Scientist: The target is a bacterial carboxymuconolactone decarboxylase-like domain-containing protein.

Target sequence: MKKYNPRLQAAIFEVVDNQMSAGDPPETKETFERLLGEGFSKEDVKKLIGQAICVEIYCIGKYREEFDRERYIRNLRNLPKEPEE

Starting nanobody sequence: QVQLVESGGGLVQAGGSLRLSCAVSGRDSSINAYGWFRQAPGKEREFVAGILLLMGKTYVADSAKGRFTISRDNAKNSVYLQMDSLKPEDTALYYCAAGEILTERRLLNPEEYDYWGQGTQVTVSS

In silico complex, binder last:
Amino acid sequence: MKKYNPRLQAAIFEVVDNQMSAGDPPETKETFERLLGEGFSKEDVKKLIGQAICVEIYCIGKYREEFDRERYIRNLRNLPKEPEE
Amino acid sequence: QVQLVESGGGLVQAGGSLRLSCAVSGRDSSINAYGWFRQAPGKEREFVAGILLLMGKTYVADSAKGRFTISRDNAKNSVYLQMDSLKPEDTALYYCAAGEILTERRLLNPEEYDYWGQGTQVTVSS
């Protein structure tokens, strides 16, 4: 269910870019810069942040949850560890 | 299969308020956005307001900013459009729509929405 989809990846990369441009949540840009400093490429950082976004997309659609900002931020802070539901 | 049913339309004097409701029934786990669109006779359907479920962000068209508010009740699986300070130019058939949409720029485009209601008429008299 967390399988790669090129059209989904493009949409998710746009979400990451939008979060960073808006500074909302501020943790997205902070995480991007941290992971770059740890040696990941820009594309790989977006893929890693995208994994945390996918958890939220999945929970919203599958379980009809609301977006969980605290879980999202926790998962961002723990990257590159695989995000948790 | 998802069905959207709008209600709450009617005749109102300029300056008045209406609250539209969109009852969503059925299941599609890919739905992550809702929008309100309107269409006046002889015009193209235009975006009014939308909500992205990711981040819970709402967007309102410039023509309605400060006057209209979109909201969602997840427990009731319903989407609302509060319309205040109504003007005769707000007269239109209002549609609720749902789709798999993750960004604001796509939220504005009616072609991105997979499900549409049949509409509720709002008529604002001068």
């Amino acid at each position: 269910m967390k399988k790669y989809n090129p059209r989904l990846q493009a949409a998710i990369f746009e979400v990451v870019d939008n979060q960073m441009s808006a500074g909302d949540p501020p943790e997205t840009k902070e995480t991007f810069e941290r992971l770059l400093g740890e040696g990941f490429s820009k594309e790989d950082v977006k893929k890693l942040i995208g994994q945390a976004i996918c958890v939220e997309i999945y929970c919203i659609g599958k379980y009809r949850e609301e977006f969980d900002r605290e879980r999202y931020i926790r998962n961002l802070r723990n990257l590159p560890k695989e995000p948790e539901e | 299969q998802v069905q959207l049913v709008e209600s709450g339309g009617g005749l109102v004097q300029a300056g008045g308020s209406l609250r539209l409701s969109c009852a969503v029934s059925g299941r599609d786990s890919s739905i992550n956005a809702y929008g309100w669109f309107r269409q006046a006779p002889g015009k193209e359907r235009e975006f009014v307001a939308g909500i992205l479920l990711l981040m819970g962000k709402t967007y309102v068209a410039d023509s309605a900013k400060g006057r209209f508010t979109i909201s969602r009740d997840n427990a009731k699986n319903s989407v609302y459009l509060q319309m205040d300070s109504l003007k005769p130019e707000d007269t239109a058939l209002y549609y609720c729509a749902a789709g798999e949409i993750l960004t604001e720029r796509r939220l504005l485009n009616p072609e991105e929405y997979d499900y549409w209601g049949q509409g509720t008429q709002v008529t604002v008299s001068s």

Colleague: Nothing here comes from an assay; all structures and effects on binding are computed predictions.

Scientist: The first round puts phenylalanine in place of the binder's Leu102, in CDR3, which rests against target Ile57. Does binding go down?

Colleague: Yes, predicted binding drops sharply. No reliable bound arrangement emerges, so I can only infer that the ring is too bulky for this spot. The starting design remains our reference, the best so far.

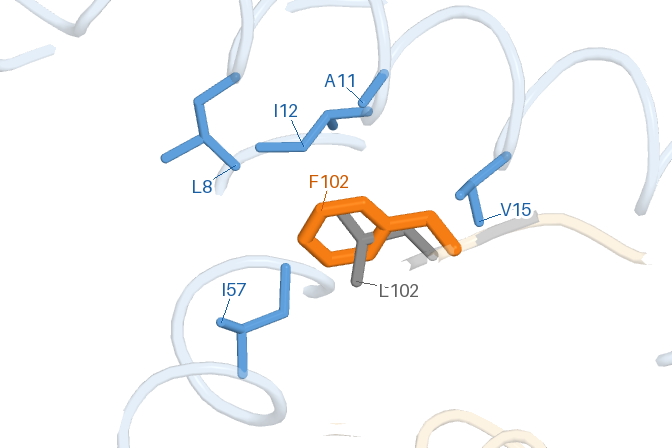
Phenylalanine (orange) in place of binder Leu102 (gray), with target residues including Ala11, Val15 and Ile57 (blue). Each close-up shows one of several predicted models, with close polar atoms joined by dashes; some don't hold up in repeat predictions, and the text doesn't count them.

Scientist: Next, in CDR2, come methionine in place of Leu54 and glutamate in place of Met55. The leucine touches target Val15 and Phe67; Met55 touches target Asp24, Pro25 and Phe67. Is binding increased, decreased or unchanged?

Colleague: Greatly decreased, in the prediction, with no dependable placement of the binder. Glutamate may be repelled by target Asp24, but this round cannot separate the two replacements.

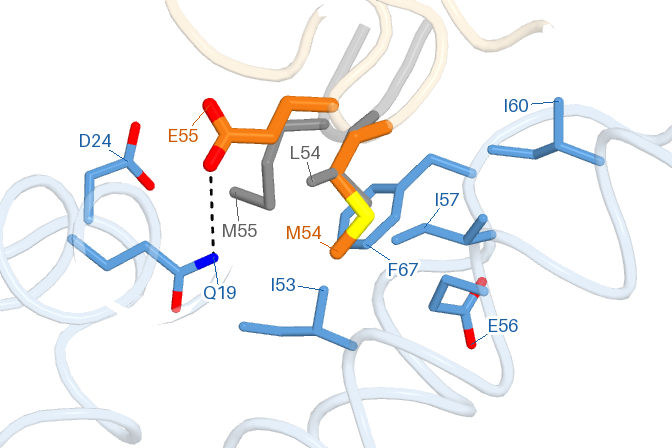
Methionine and glutamate in place of binder Leu54 and Met55, near target Asp24, Ile57 and Phe67.

Scientist: Does proline in place of Leu54, the neighbour of target Val15 and Phe67, leave binding unchanged?

Colleague: No, modelled binding falls steeply, and the complex is uncertain. Proline probably loses leucine's hydrophobic reach and may distort the loop.

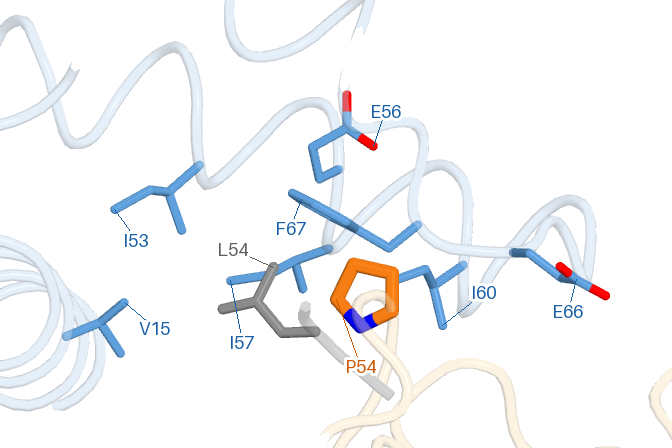
Proline in place of binder Leu54, overlaid on the earlier pose beside target Val15, Ile57 and Phe67.

Scientist: Take asparagine in place of Gly56 in CDR2, with valine in place of Pro110 in CDR3. Neither original residue keeps contact with the target. Is affinity better than the reference's?

Colleague: Yes, predicted affinity is better, and both replacements enter the reference. Asn56 only grazes target Phe67, and Val110 makes no lasting contact. Binder Glu112 gains a salt bridge to target Arg7, although binder Arg106 also comes near that positive charge. CDR3 may settle differently, but neither replacement can be credited alone.

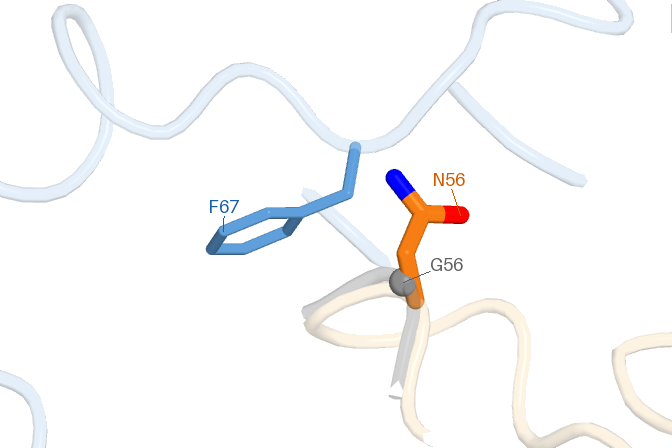
Asparagine in place of binder Gly56, beside target Phe67.

Scientist: Now glutamate in place of Met55 alone, where methionine lies against target Asp24, Pro25 and Phe67. Does binding fall?

Colleague: Yes, it is predicted to fall. Glutamate hydrogen-bonds to target Gln19 and keeps touching Phe67, but loses Asp24 and Pro25. The new bond apparently cannot repay the lost packing and a negative charge near an aspartate.

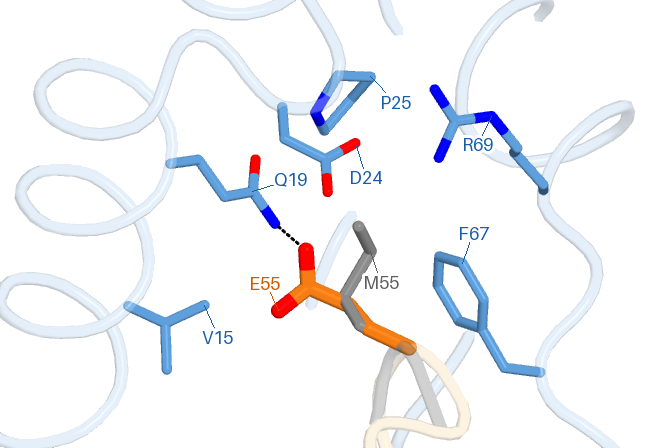
Glutamate in place of binder Met55, with target Gln19, Asp24, Pro25 and Phe67.

Scientist: How would you classify glutamine in place of Ser29, in CDR1, with arginine in place of Thr103, in CDR3? The serine touches target Gly61, and the threonine target Glu14.

Colleague: As a large decrease in computed binding. Arginine might seem a natural partner for target Glu14, yet no convincing complex forms. Either longer side chain could be crowding the interface.

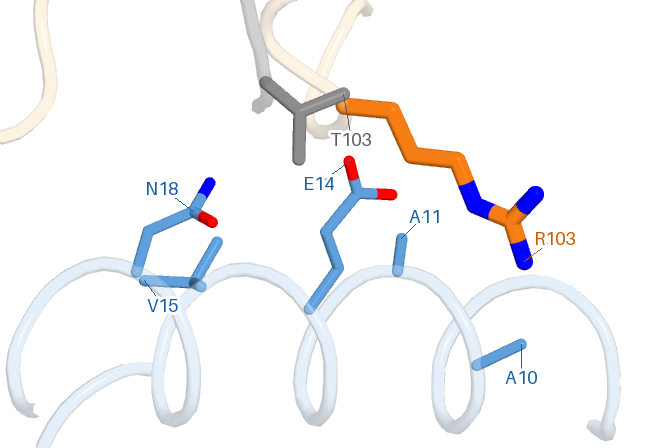
Arginine in place of binder Thr103, near target Ala11, Glu14 and Asn18.

Scientist: Binder Asn32, in CDR1, just brushes target Ile57. Does binding stay the same with tryptophan in its place?

Colleague: No, predicted binding rises. Tryptophan lies against target Leu8, Ile57 and Ile60 and hydrogen-bonds to the Ile57 backbone, while binder Leu54 also gains contact with that isoleucine. The indole likely suits this site by covering a hydrophobic patch while offering a hydrogen-bond donor. Trp32 joins the reference.

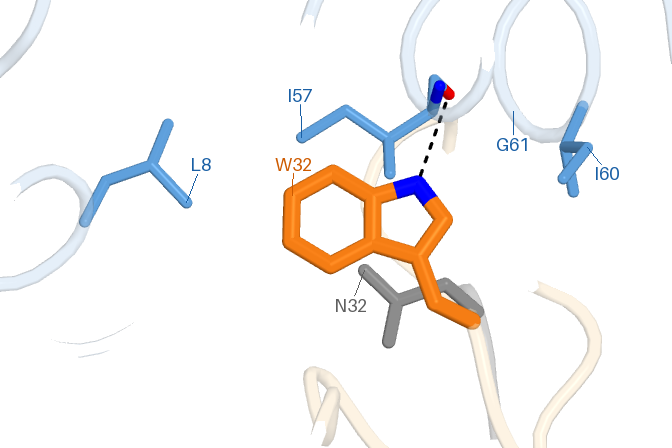
Tryptophan in place of binder Asn32, with target Leu8, Ile57, Ile60 and Gly61.

Scientist: Consider asparagine in place of Leu53 and phenylalanine in place of Leu54. The first of these CDR2 leucines touches target Ile60, the second target Val15, Ile57 and Phe67. Does affinity beat the reference's?

Colleague: No, expected affinity is far poorer. Asn53 still meets target Ile60. Phe54 keeps target Val15 and Phe67 but trades Ile57 for Ile53, Glu56 and Tyr72. Binder Arg106 gains a salt bridge to target Glu14, while binder Trp32 loses its hydrogen bond. A polar group against isoleucine, a ring that shifts the fit, or both could be responsible.

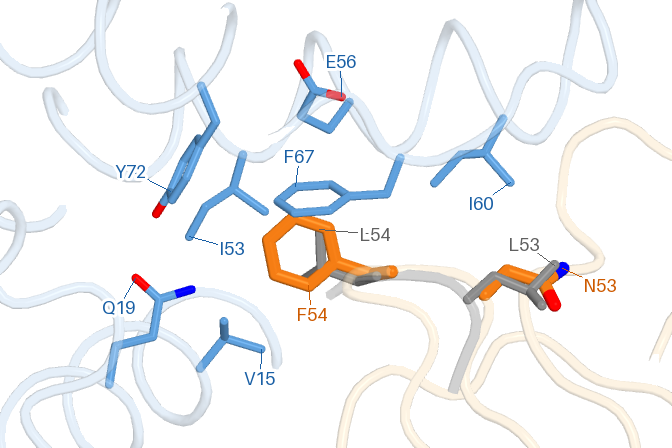
Asparagine and phenylalanine in place of binder Leu53 and Leu54, with target Val15, Ile60, Phe67 and Tyr72.

Scientist: With aspartate in place of Ser29, which sits against target Gly61, does binding go down?

Colleague: No, it goes up in the prediction. Aspartate now rests against target Lys62 and forms a salt bridge with it, so charge pairing is the likely benefit. The reference takes on Asp29.

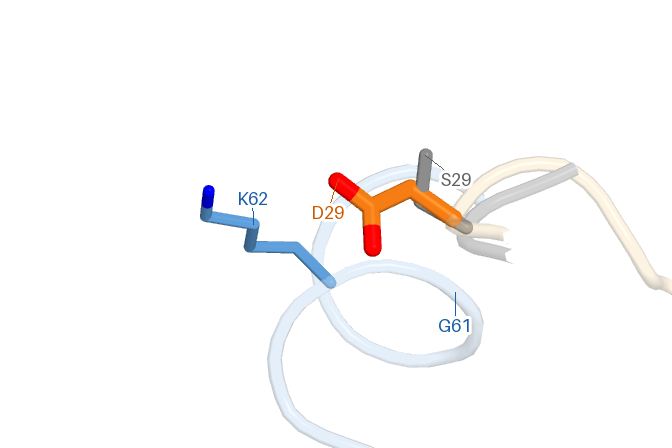
Aspartate in place of binder Ser29, beside target Gly61 and Lys62.

Scientist: Next are glycine in place of Ala33, in CDR1, and arginine in place of Leu108, in CDR3. Neither old residue consistently touches the target. Is binding increased, decreased or unchanged?

Colleague: Essentially unchanged, as modelled, so the reference stands. Neither new residue holds a contact either. Binder Arg106 gains packing with target Ala11 and a salt bridge to Glu14, while binder Arg105 loses its packing against that glutamate; these shifts may cancel.

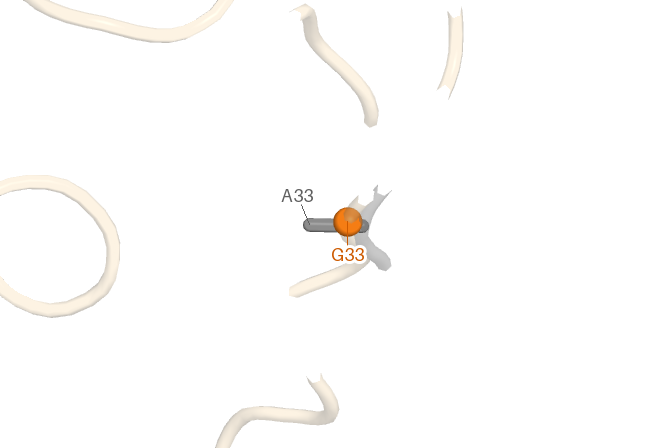
Glycine in place of binder Ala33, with no target residue near enough to show.

Scientist: Does tryptophan in place of Leu53, together with arginine in place of Thr103, leave binding unchanged? The originals touch target Ile60 and Glu14, respectively.

Colleague: No, predicted binding is much weaker, and there is no trustworthy structure to interpret. Excess bulk is plausible. Arg103 has now appeared in two poorly faring pairs, which makes it suspect without isolating its effect.

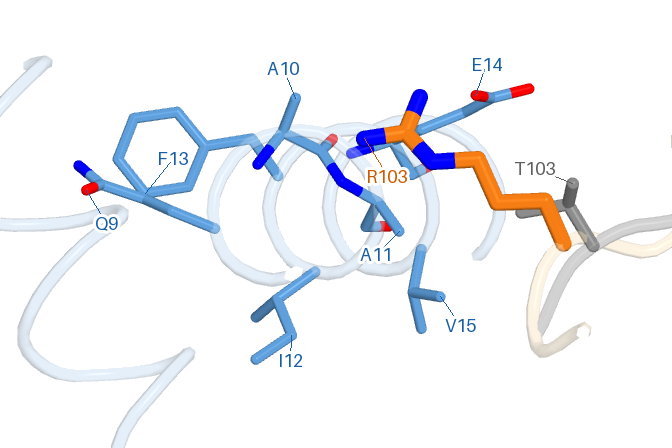
Arginine in place of binder Thr103, overlaid on the earlier pose near target Ala11, Glu14 and Val15.

Scientist: What about methionine in place of Leu54 by itself, at the contact with target Val15, Ile57 and Phe67? Is affinity better?

Colleague: No, computed affinity is about equal, and leucine stays. Methionine touches target Ile53, Glu56, Phe67 and Tyr72, so a flexible hydrophobic chain of similar size seems to find equivalent packing. That points toward Glu55 in the earlier pairing, though the reference has since changed.

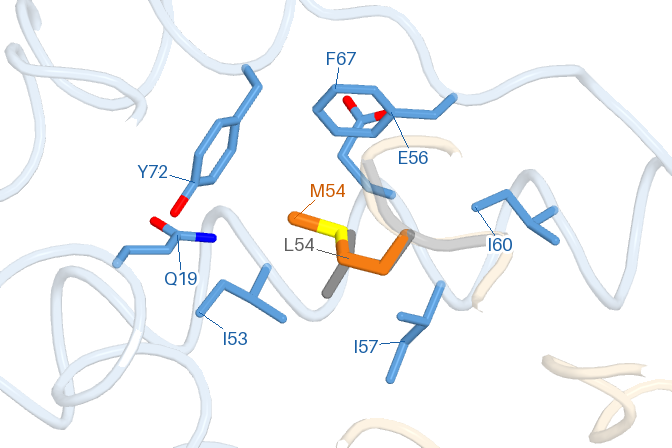
Methionine in place of binder Leu54, with target Ile53, Glu56, Phe67 and Tyr72.

Scientist: Does binding drop with valine in place of Leu53, against target Ile60?

Colleague: Yes, the predicted drop is large. Valine still touches target Ile60, so the contacts do not explain it. Perhaps a shorter chain, branched close to the backbone, fits less snugly.

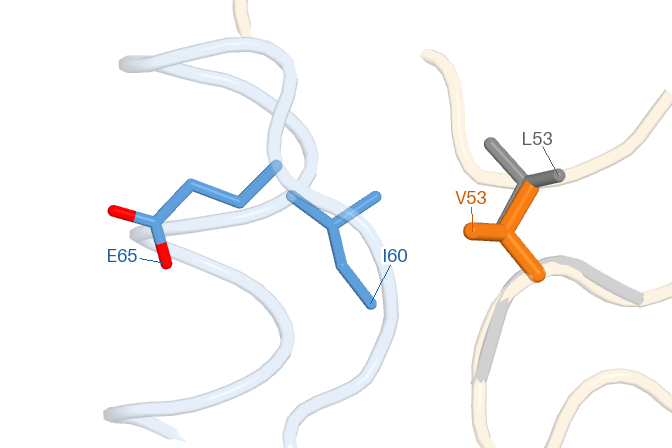
Valine in place of binder Leu53, near target Ile60 and Glu65.

Scientist: Classify valine in place of Trp32, whose ring covers target Leu8, Ile57 and Ile60 and bonds to the Ile57 backbone.

Colleague: Modelled binding is decreased. Valine only skims target Ile57, Ile60 and Gly61, and binder Leu54 loses target Ile57. New contacts from binder Met55, Leu102 and Arg106 to target Gln19, Ala11 and Glu14, respectively, do not appear to compensate. Hydrophobicity seems insufficient without tryptophan's reach and hydrogen bond.

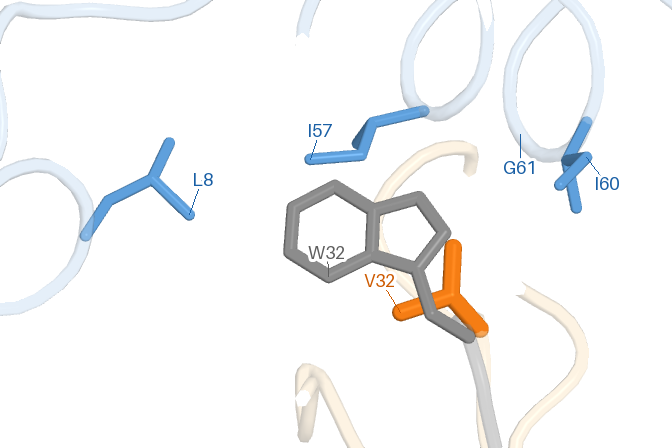
Valine in place of binder Trp32, with target Leu8, Ile57, Ile60 and Gly61.

Scientist: Is binding unchanged by valine in place of Leu102, which leans on target Ile57?

Colleague: No, it is expected to go down. Valine touches target Ala11 and Val15 instead, and binder Arg105 loses packing against target Glu14. Since phenylalanine also fares poorly here, the site probably prefers leucine's intermediate size and shape.

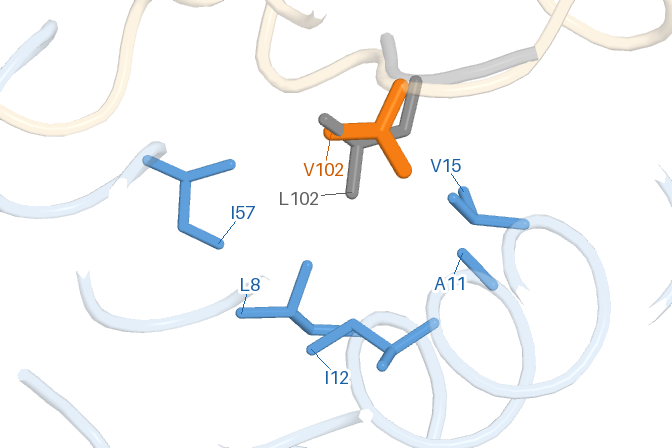
Valine in place of binder Leu102, near target Ala11, Val15 and Ile57.

Scientist: Does tryptophan in place of Leu54, among target Val15, Ile57 and Phe67, improve on the reference's affinity?

Colleague: No, predicted affinity is far poorer, with no well-defined docking. A space that accepts leucine or methionine may be too tight for a rigid double ring.

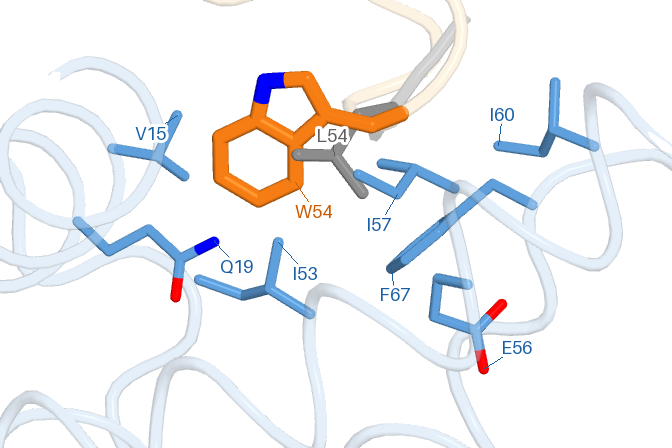
Tryptophan in place of binder Leu54, overlaid on the earlier pose with target Val15, Ile57 and Phe67.

Scientist: Binder Thr103 touches target Glu14. With glutamate in place of that threonine, does binding go down?

Colleague: No, computed binding stays about level, and the reference keeps threonine. Glutamate touches target Ala11 as well as Glu14, and the added packing may offset having two negative charges close together.

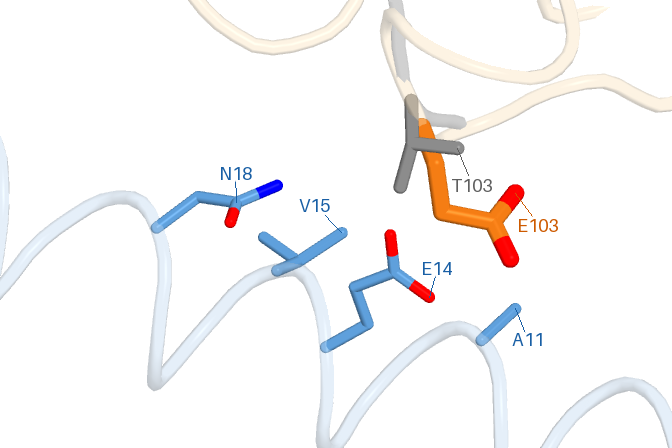
Glutamate in place of binder Thr103, with target Ala11, Glu14, Val15 and Asn18.

Scientist: Take tryptophan in place of Leu53, which contacts target Ile60, and glutamate in place of Met55, which contacts target Asp24, Pro25 and Phe67. Is binding increased, decreased or unchanged?

Colleague: Strongly decreased, by prediction, with no credible bound arrangement. Glu55 is unfavourable alone, and tryptophan may add crowding, though its share is not isolated.

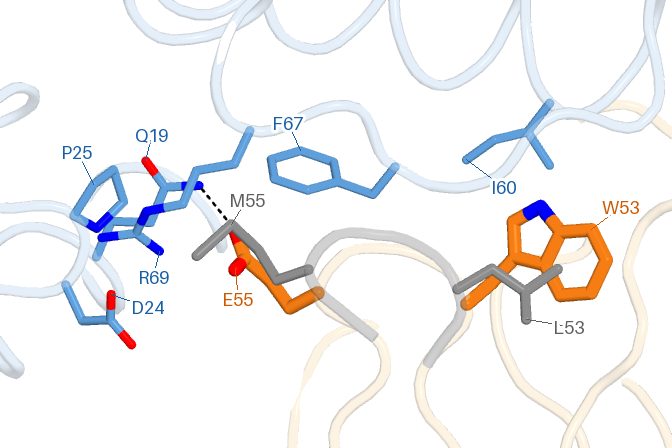
Tryptophan and glutamate in place of binder Leu53 and Met55, near target Asp24, Pro25, Ile60 and Phe67.

Scientist: Which design is best overall?

Colleague: The reference carrying Asp29, Trp32, Asn56 and Val110. It is predicted to bind far better than the starting nanobody, with a confidently modelled interface.

Final sequence: QVQLVESGGGLVQAGGSLRLSCAVSGRDDSIWAYGWFRQAPGKEREFVAGILLLMNKTYVADSAKGRFTISRDNAKNSVYLQMDSLKPEDTALYYCAAGEILTERRLLNVEEYDYWGQGTQVTVSS

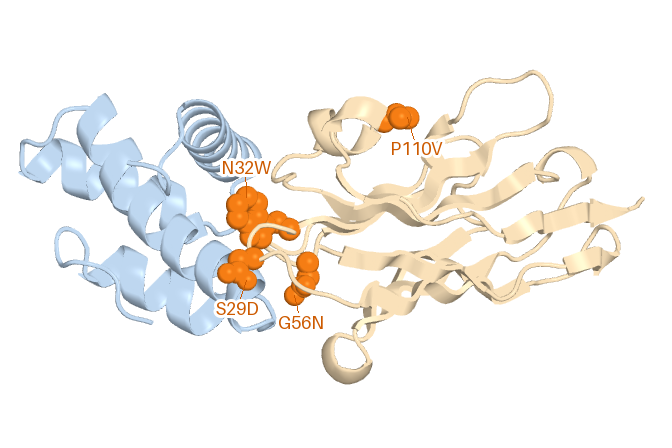
The whole final complex, with the target pale blue, the binder pale orange and side chains that differ from the start as orange spheres.

Scientist: What does this target want from a binder?

Colleague: The predictions favour closely fitted hydrophobic cover over target Leu8, Val15, Ile57, Ile60 and Phe67. On the binder, that means tryptophan at 32, with its hydrogen bond to the target backbone, leucine at 53 and 102, leucine or methionine at 54, and methionine at 55.

Around that core, they favour aspartate at binder position 29, facing target Lys62, and Asn56 with Val110 as a pair. Position 103 accepts threonine or glutamate. The best design also keeps salt bridges from binder Lys57 and Arg105 to target Asp24 and Glu14, respectively, and hydrogen bonds from binder Gly26 and Asn74 to target Arg64, though no round replaces those residues.

The predictions argue against shrinking binder positions 32, 53 or 102 to valine, and against phenylalanine at 102, proline or tryptophan at 54, and glutamate at 55. Gln29, Asn53, Trp53, Phe54 and Arg103 appear only in unfavourable combinations, so the case against each is less certain.